The target is a bacterial HTH marR-type domain-containing protein.

Target sequence: MSRKSDAWLKLIQVVANVESDVGGVLQARHRLGLSEYRALEVLARSPDTELRMQELASHLGLHQSSVARMVERLERAGLTIRDLCPDDKRGVYTVLTQDGLARLESAQPDYQKALDAALKQHGGDKLLAAAGAKSGTA

Starting minibinder: MSLPEEFRELLEEFVSLVSVKDRKDNKKKREEIFERLMEIIKGMSKDEKEEVYRFLKKEMRELYREDREAWREMIRDYLKLREEFFKN

This is the structural model for those sequences.
Amino acid sequence: MSRKSDAWLKLIQVVANVESDVGGVLQARHRLGLSEYRALEVLARSPDTELRMQELASHLGLHQSSVARMVERLERAGLTIRDLCPDDKRGVYTVLTQDGLARLESAQPDYQKALDAALKQHGGDKLLAAAGAKSGTA
Amino acid sequence: MSLPEEFRELLEEFVSLVSVKDRKDNKKKREEIFERLMEIIKGMSKDEKEEVYRFLKKEMRELYREDREAWREMIRDYLKLREEFFKN
């Protein structure tokens, strides 16, 4: 086993632990999965708050089938709606609603607090420094 | 003028007022324009709504590129307008 393989396994475990902690907070306090939170955030950052299913999948690093099921859950909760692409019959847009933006804004402080705590607890701060990121403290 | 043309002109005026640094001075005017924008959407035909909605999206994408602070200030108003296009 190479040193790179060992380091890779440790990295994966830190990420998994951080995501588990953050997801637990989001689910308990906001009834959101971590991927659902990330989807709302990506949509809210988009210029017209909508993305094609393929674009959303690419941003999230997920298979389209996983994104489709997640989008169905978001739609049932009223956080997104589905719109057809008038100029691209093969594409369907996922569109952020007012309720989706409100849910994202309500969850964001808890997300940030949970992320900061999980990174500290699981040693993720060292990994972020190696990647060139700074801790998001003011 | 037609409802779509009135919408386009009022939206441009609305965006200009959102883009002003001291926007507190124009809050009442922005609210009056916004209420009229909402009424115009309710009066448009389906075909008119499709074209005007494309214009609204184009304006948001241009604002995002040109003035991110104004875009951020407008996002909630944009979502309200867009949802009115989806009604009926």

Every structure and binding outcome here comes from computation, and nothing has been measured.

The first design changes the binder's methionine 60 to tyrosine and tyrosine 78 to aspartate, and it is predicted to lose much of its affinity. Met60 only grazes the target's Pro47, but Tyr78 rests against the target's Asp48 and hydrogen bonds to its backbone. Aspartate removes that ring and could put one negative charge beside another. The variant has no reliable modelled placement, and either mutation may contribute.

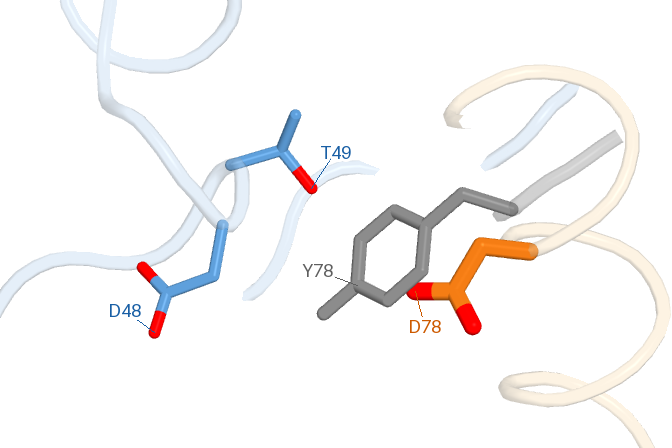
Tyrosine 78 to aspartate, laid onto the parent's pose near target Asp48 and Thr49, with the old side chain gray, the new one orange and target residues blue. In every panel, a dashed line is a polar contact in that particular model; a bond that most other predictions lack is treated as absent in the text.

With the binder's glutamate 50 changed to arginine and arginine 61 to lysine, predicted binding rises. Position 50 goes from no stable contact to brushing the target's Pro86 and Asp87. Lys61 keeps the salt bridge to Asp48 and the packing on Pro47, and also packs against Asp48, as does the binder's Lys57. Trading a negative charge for a positive one near an acidic loop plausibly helps, though the mutations' effects cannot be separated. This becomes the parent sequence.

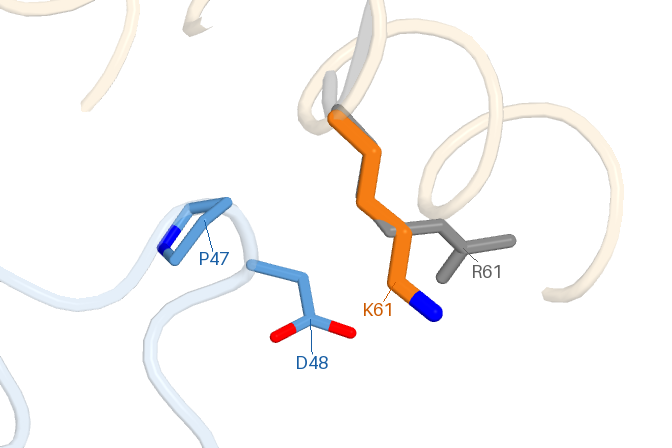
Arginine 61 to lysine, beside target Pro47 and Asp48.

Changing the binder's arginine 50 to phenylalanine and lysine 57 to asparagine has a strongly unfavorable predicted effect. In the parent, Lys57 forms a salt bridge with the target's Glu50, which neutral asparagine cannot replace. Together the mutations strip positive charge from helix 3, which faces acidic target residues, and that may be why no dependable complex emerges.

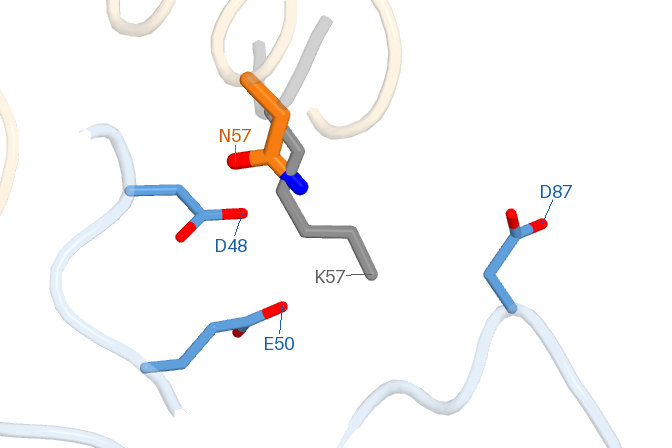
Lysine 57 to asparagine, with target Asp48, Glu50 and Asp87.

For the design with arginine 82 to tyrosine and phenylalanine 86 to serine, computed affinity declines sharply. The binder's Arg82, on helix 4, hydrogen bonds to the target's Thr49 and the backbones of Asp48 and Leu96, pairs with its Glu50 and packs on its Val95. The binder's Phe86 covers the target's strand residues Ile81, Asp83 and Val95. Losing both the charged network and the hydrophobic cover probably explains why the binder can no longer be placed with confidence.

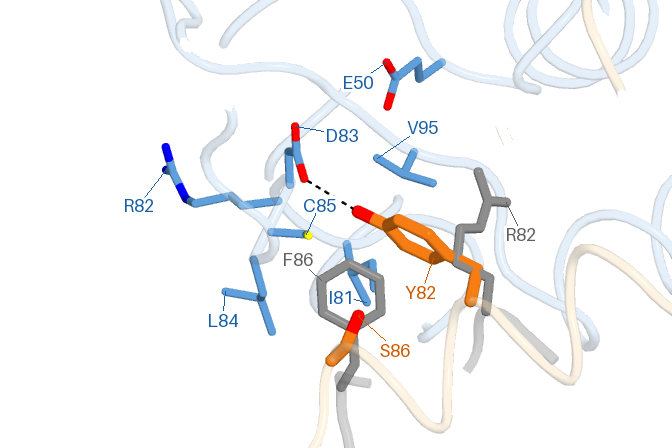
Arginine 82 to tyrosine and phenylalanine 86 to serine, near target Glu50, Ile81, Asp83 and Val95.

The tryptophan 71 to arginine design is expected to lose a great deal of affinity. The binder's Trp71 lies against the target's Arg45 and Pro47 and hydrogen bonds to the Pro47 backbone. Arginine reaches the backbones of Ala44, Ser46 and Pro47, but the ring packing disappears, as does the salt bridge from binder Arg82. Extra hydrogen bonds seem a poor substitute for a broad aromatic surface here.

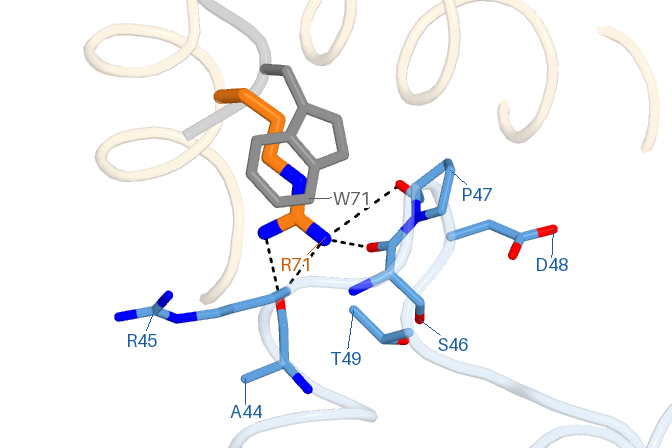
Tryptophan 71 to arginine, along target residues Ala44 to Thr49.

With lysine 61 returned to arginine and tyrosine 64 changed to tryptophan, modelled binding falls. Arg61 makes the same contacts as lysine, while Trp64 keeps the packing on the target's Pro47 and adds a hydrogen bond to its Arg45 backbone. Farther away, binder Arg82 loses its salt bridge and Phe86 loses contact with target Asp83. The bulkier pair may shift the binder enough to loosen helix 4.

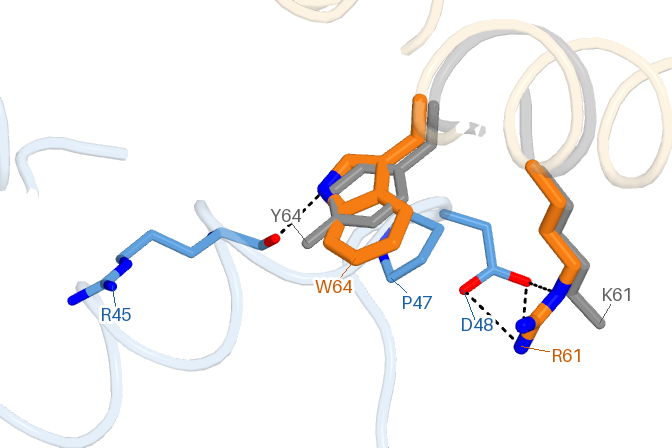
Lysine 61 to arginine and tyrosine 64 to tryptophan, near target Arg45, Pro47 and Asp48.

The predicted effect of tyrosine 64 to glutamine alone is severely unfavorable. The binder's Tyr64 packs on the target's Pro47, and the glutamine design finds no convincing binding position. Aromatic rings stack well on proline, which a flexible polar side chain probably cannot imitate.

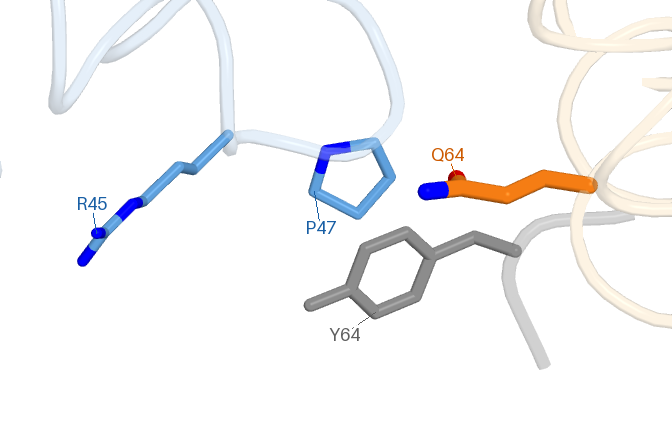
Tyrosine 64 to glutamine, near target Arg45 and Pro47.

For tyrosine 64 to glycine, predicted affinity drops steeply. Glycine hardly reaches the target's Pro47, and other contacts slip: binder Lys61 loses its salt bridge, Trp71 leaves target Arg45 and Tyr78 stops packing on target Asp48. The ring appears to help seat this whole target loop, and glycine may also weaken the binder's helix.

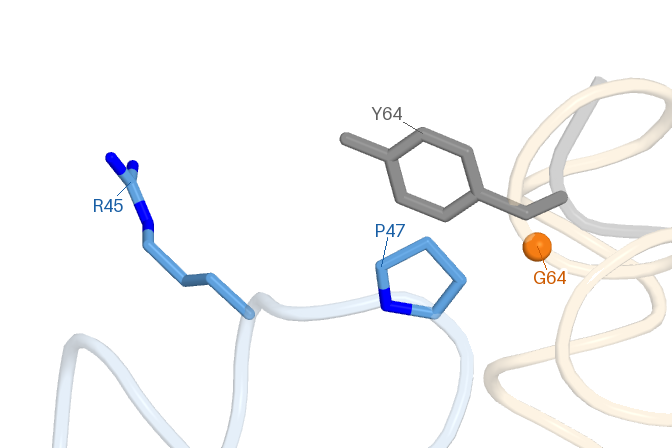
Tyrosine 64 to glycine, near target Arg45 and Pro47.

The leucine 79 to lysine design is predicted to give up much of the parent's affinity. The binder's Leu79 packs against Gln98 and Leu101 on a target helix. With lysine there the complex becomes uncertain, perhaps because a charged group is costly to bury against leucine.

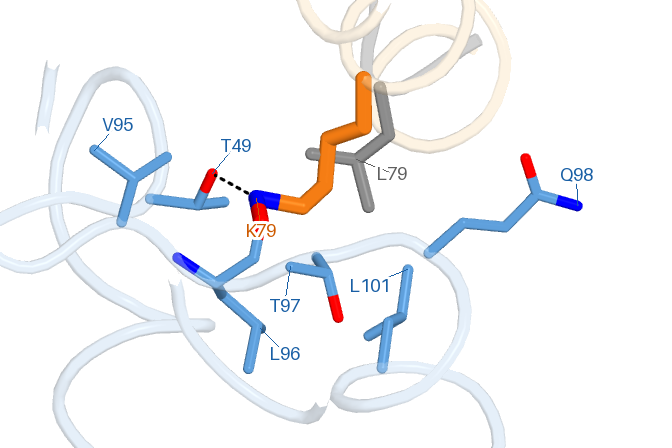
Leucine 79 to lysine, facing target Thr49, Gln98 and Leu101.

With arginine 54 changed to leucine, computed binding stays about level. The binder's Arg54 packs against the target's Asp87 and forms a salt bridge with it, whereas leucine only skims it. That bridge seems dispensable, possibly because water competes well for both charges. The parent sequence is retained.

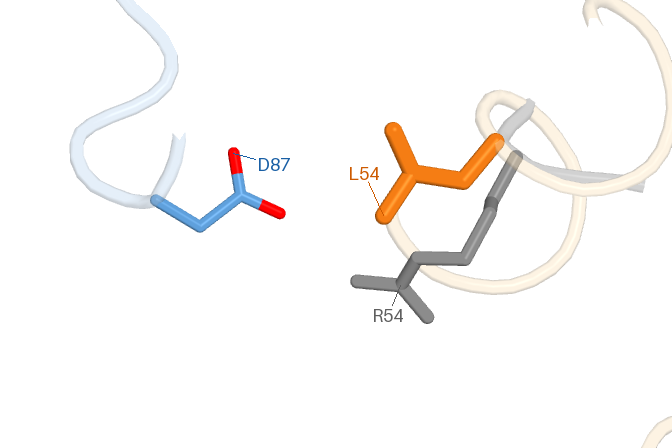
Arginine 54 to leucine, beside target Asp87.

Changing arginine 82 to methionine is strongly unfavorable for predicted binding. Methionine is long and flexible too, yet it holds no lasting contact with the target. This single mutation suggests that the site needs arginine's charged, hydrogen-bonding tip to engage the target's Glu50, Thr49 and nearby backbone.

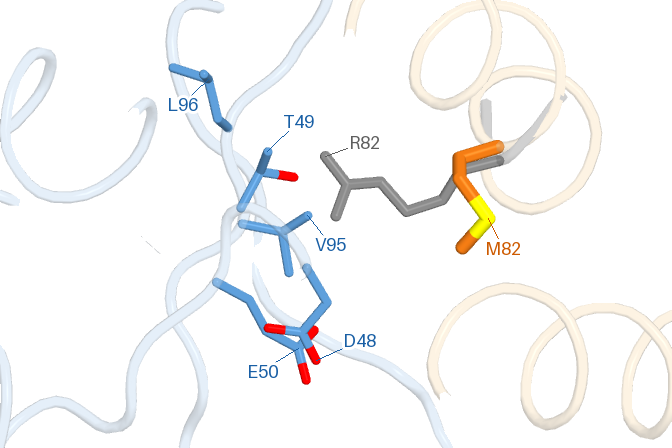
Arginine 82 to methionine, with target Asp48, Thr49, Glu50, Val95 and Leu96.

For arginine 54 to tyrosine together with tyrosine 64 to phenylalanine, modelled affinity holds roughly steady. The binder's Tyr54 makes only glancing contact with target Asp87, again giving up the salt bridge. Phe64 still packs on target Pro47, which suggests that the ring matters more than the hydroxyl. Neither mutation is carried forward.

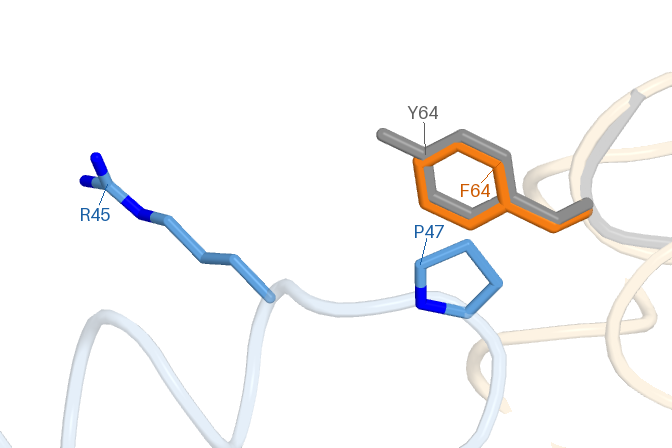
Tyrosine 64 to phenylalanine, near target Arg45 and Pro47.

The leucine 79 to valine design is expected to gain affinity. Valine keeps contact with the target's Gln98 and trades Leu101 for Thr97, while the binder's Ile75 takes over the packing on Leu101. The binder's Arg50 also gains a salt bridge with target Asp83. A smaller side chain that is still hydrophobic may let the binder settle more snugly. This is the new parent sequence.

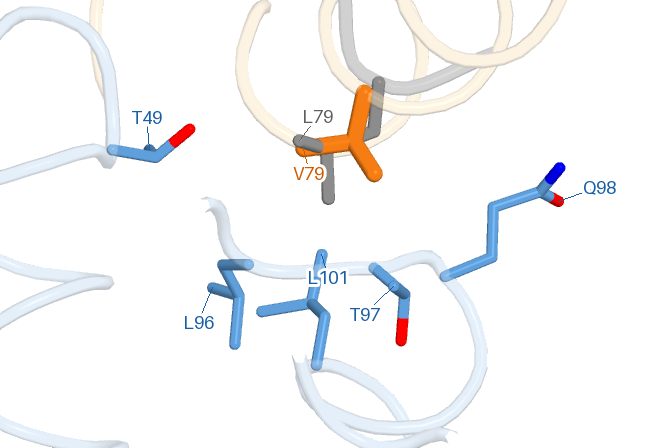
Leucine 79 to valine, near target Thr97, Gln98 and Leu101.

With arginine 82 changed to serine in this parent, predicted binding falls. Serine can hydrogen bond, but it is uncharged and apparently too short to reach the target's Thr49, Glu50 or the surrounding backbone. It keeps none of arginine's contacts, and the bridge from binder Arg50 to target Asp83 goes too.

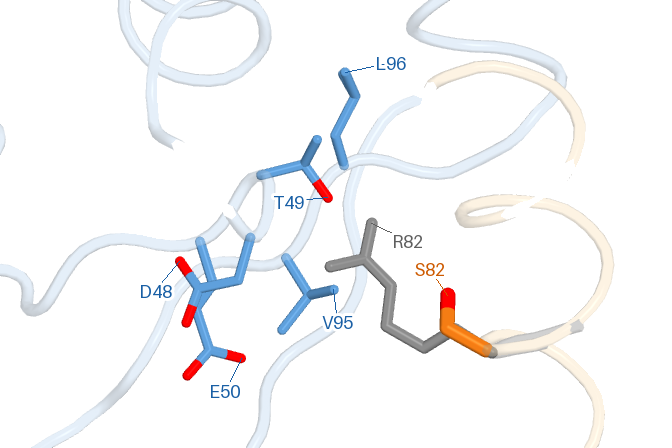
Arginine 82 to serine, with target Asp48, Thr49, Glu50, Val95 and Leu96.

The computed effect of arginine 54 to lysine plus tryptophan 71 to arginine is unfavorable. The binder's Lys54 lets go of target Asp87, and Arg71 again swaps ring packing for backbone hydrogen bonds. Binder Ile75 picks up target Ala44 and Thr49, but binder Arg50 loses its salt bridge. Since position 54 has tolerated other changes, the missing tryptophan is the likelier cause.

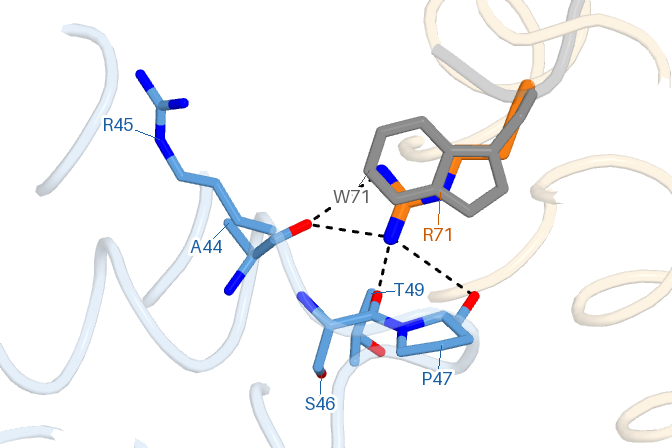
Tryptophan 71 to arginine, near target Ala44, Arg45, Ser46, Pro47 and Thr49.

For tryptophan 71 to arginine paired with phenylalanine 86 to leucine, predicted affinity declines heavily. The binder's Arg71 bonds only to the backbones of target Ala44 and Ser46. Its Leu86 still touches target Ile81 but no longer covers Asp83 or Val95. Packing thins at both ends of the helix 4 contact, though leucine's share of the loss is unknown.

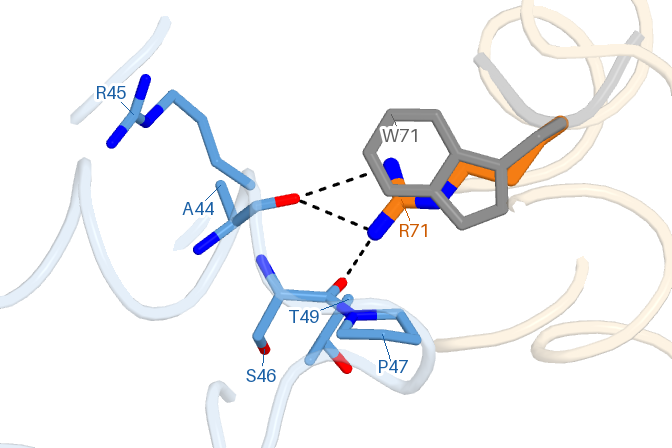
Tryptophan 71 to arginine, with target Ala44 to Pro47 and Thr49.

The design with serine 19 to glutamine and glutamate 39 to alanine is expected to keep about the parent's affinity. These positions, on binder helices 1 and 2, make no consistent target contact before or after, which fits the lack of change. The parent sequence stands.

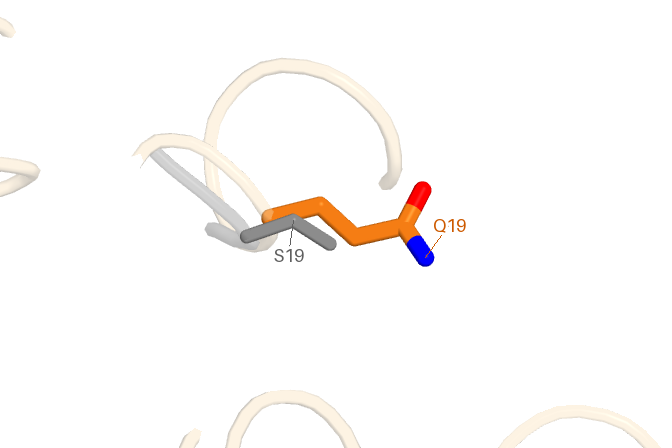
Serine 19 to glutamine, with no target residue close enough to draw.

The best design overall carries glutamate 50 to arginine, arginine 61 to lysine and leucine 79 to valine. It is predicted to bind far better than the start, with a confidently modelled interface.

Final sequence: MSLPEEFRELLEEFVSLVSVKDRKDNKKKREEIFERLMEIIKGMSKDEKREVYRFLKKEMKELYREDREAWREMIRDYVKLREEFFKN

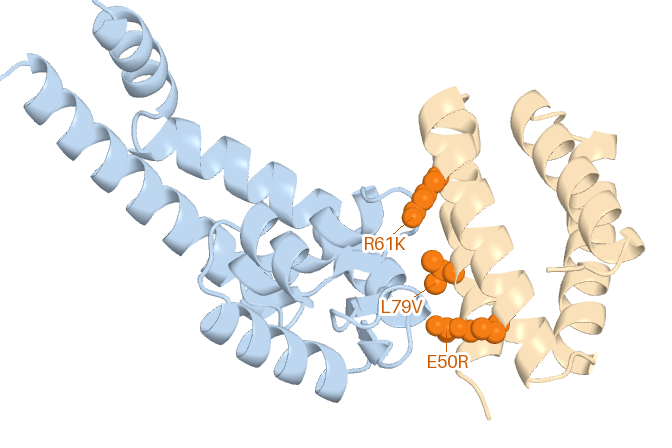
The final complex, with the target pale blue, the binder pale orange and the side chains that differ from the start as orange spheres.

For this target, the predictions favor a binder that grips the Pro47 loop with aromatic rings and meets the nearby acidic residues with positive charge. On the binder, that means tryptophan at 71, tyrosine or perhaps phenylalanine at 64, and arginine at 82 to tie the loop to the neighboring strands. Position 79 does best with compact, hydrophobic valine against the target's Thr97 and Gln98. The binder's Arg50, Lys57 and Lys61 complement the target's Asp83, Glu50 and Asp48, and its Tyr78 and Phe86 look worth keeping, although these five were only changed alongside other residues. Binder positions 19, 39 and 54 appear tolerant.

The predictions argue against replacing Arg82 with a neutral residue, putting lysine at 79, or giving up the rings at 64 and 71, even in exchange for extra hydrogen bonds.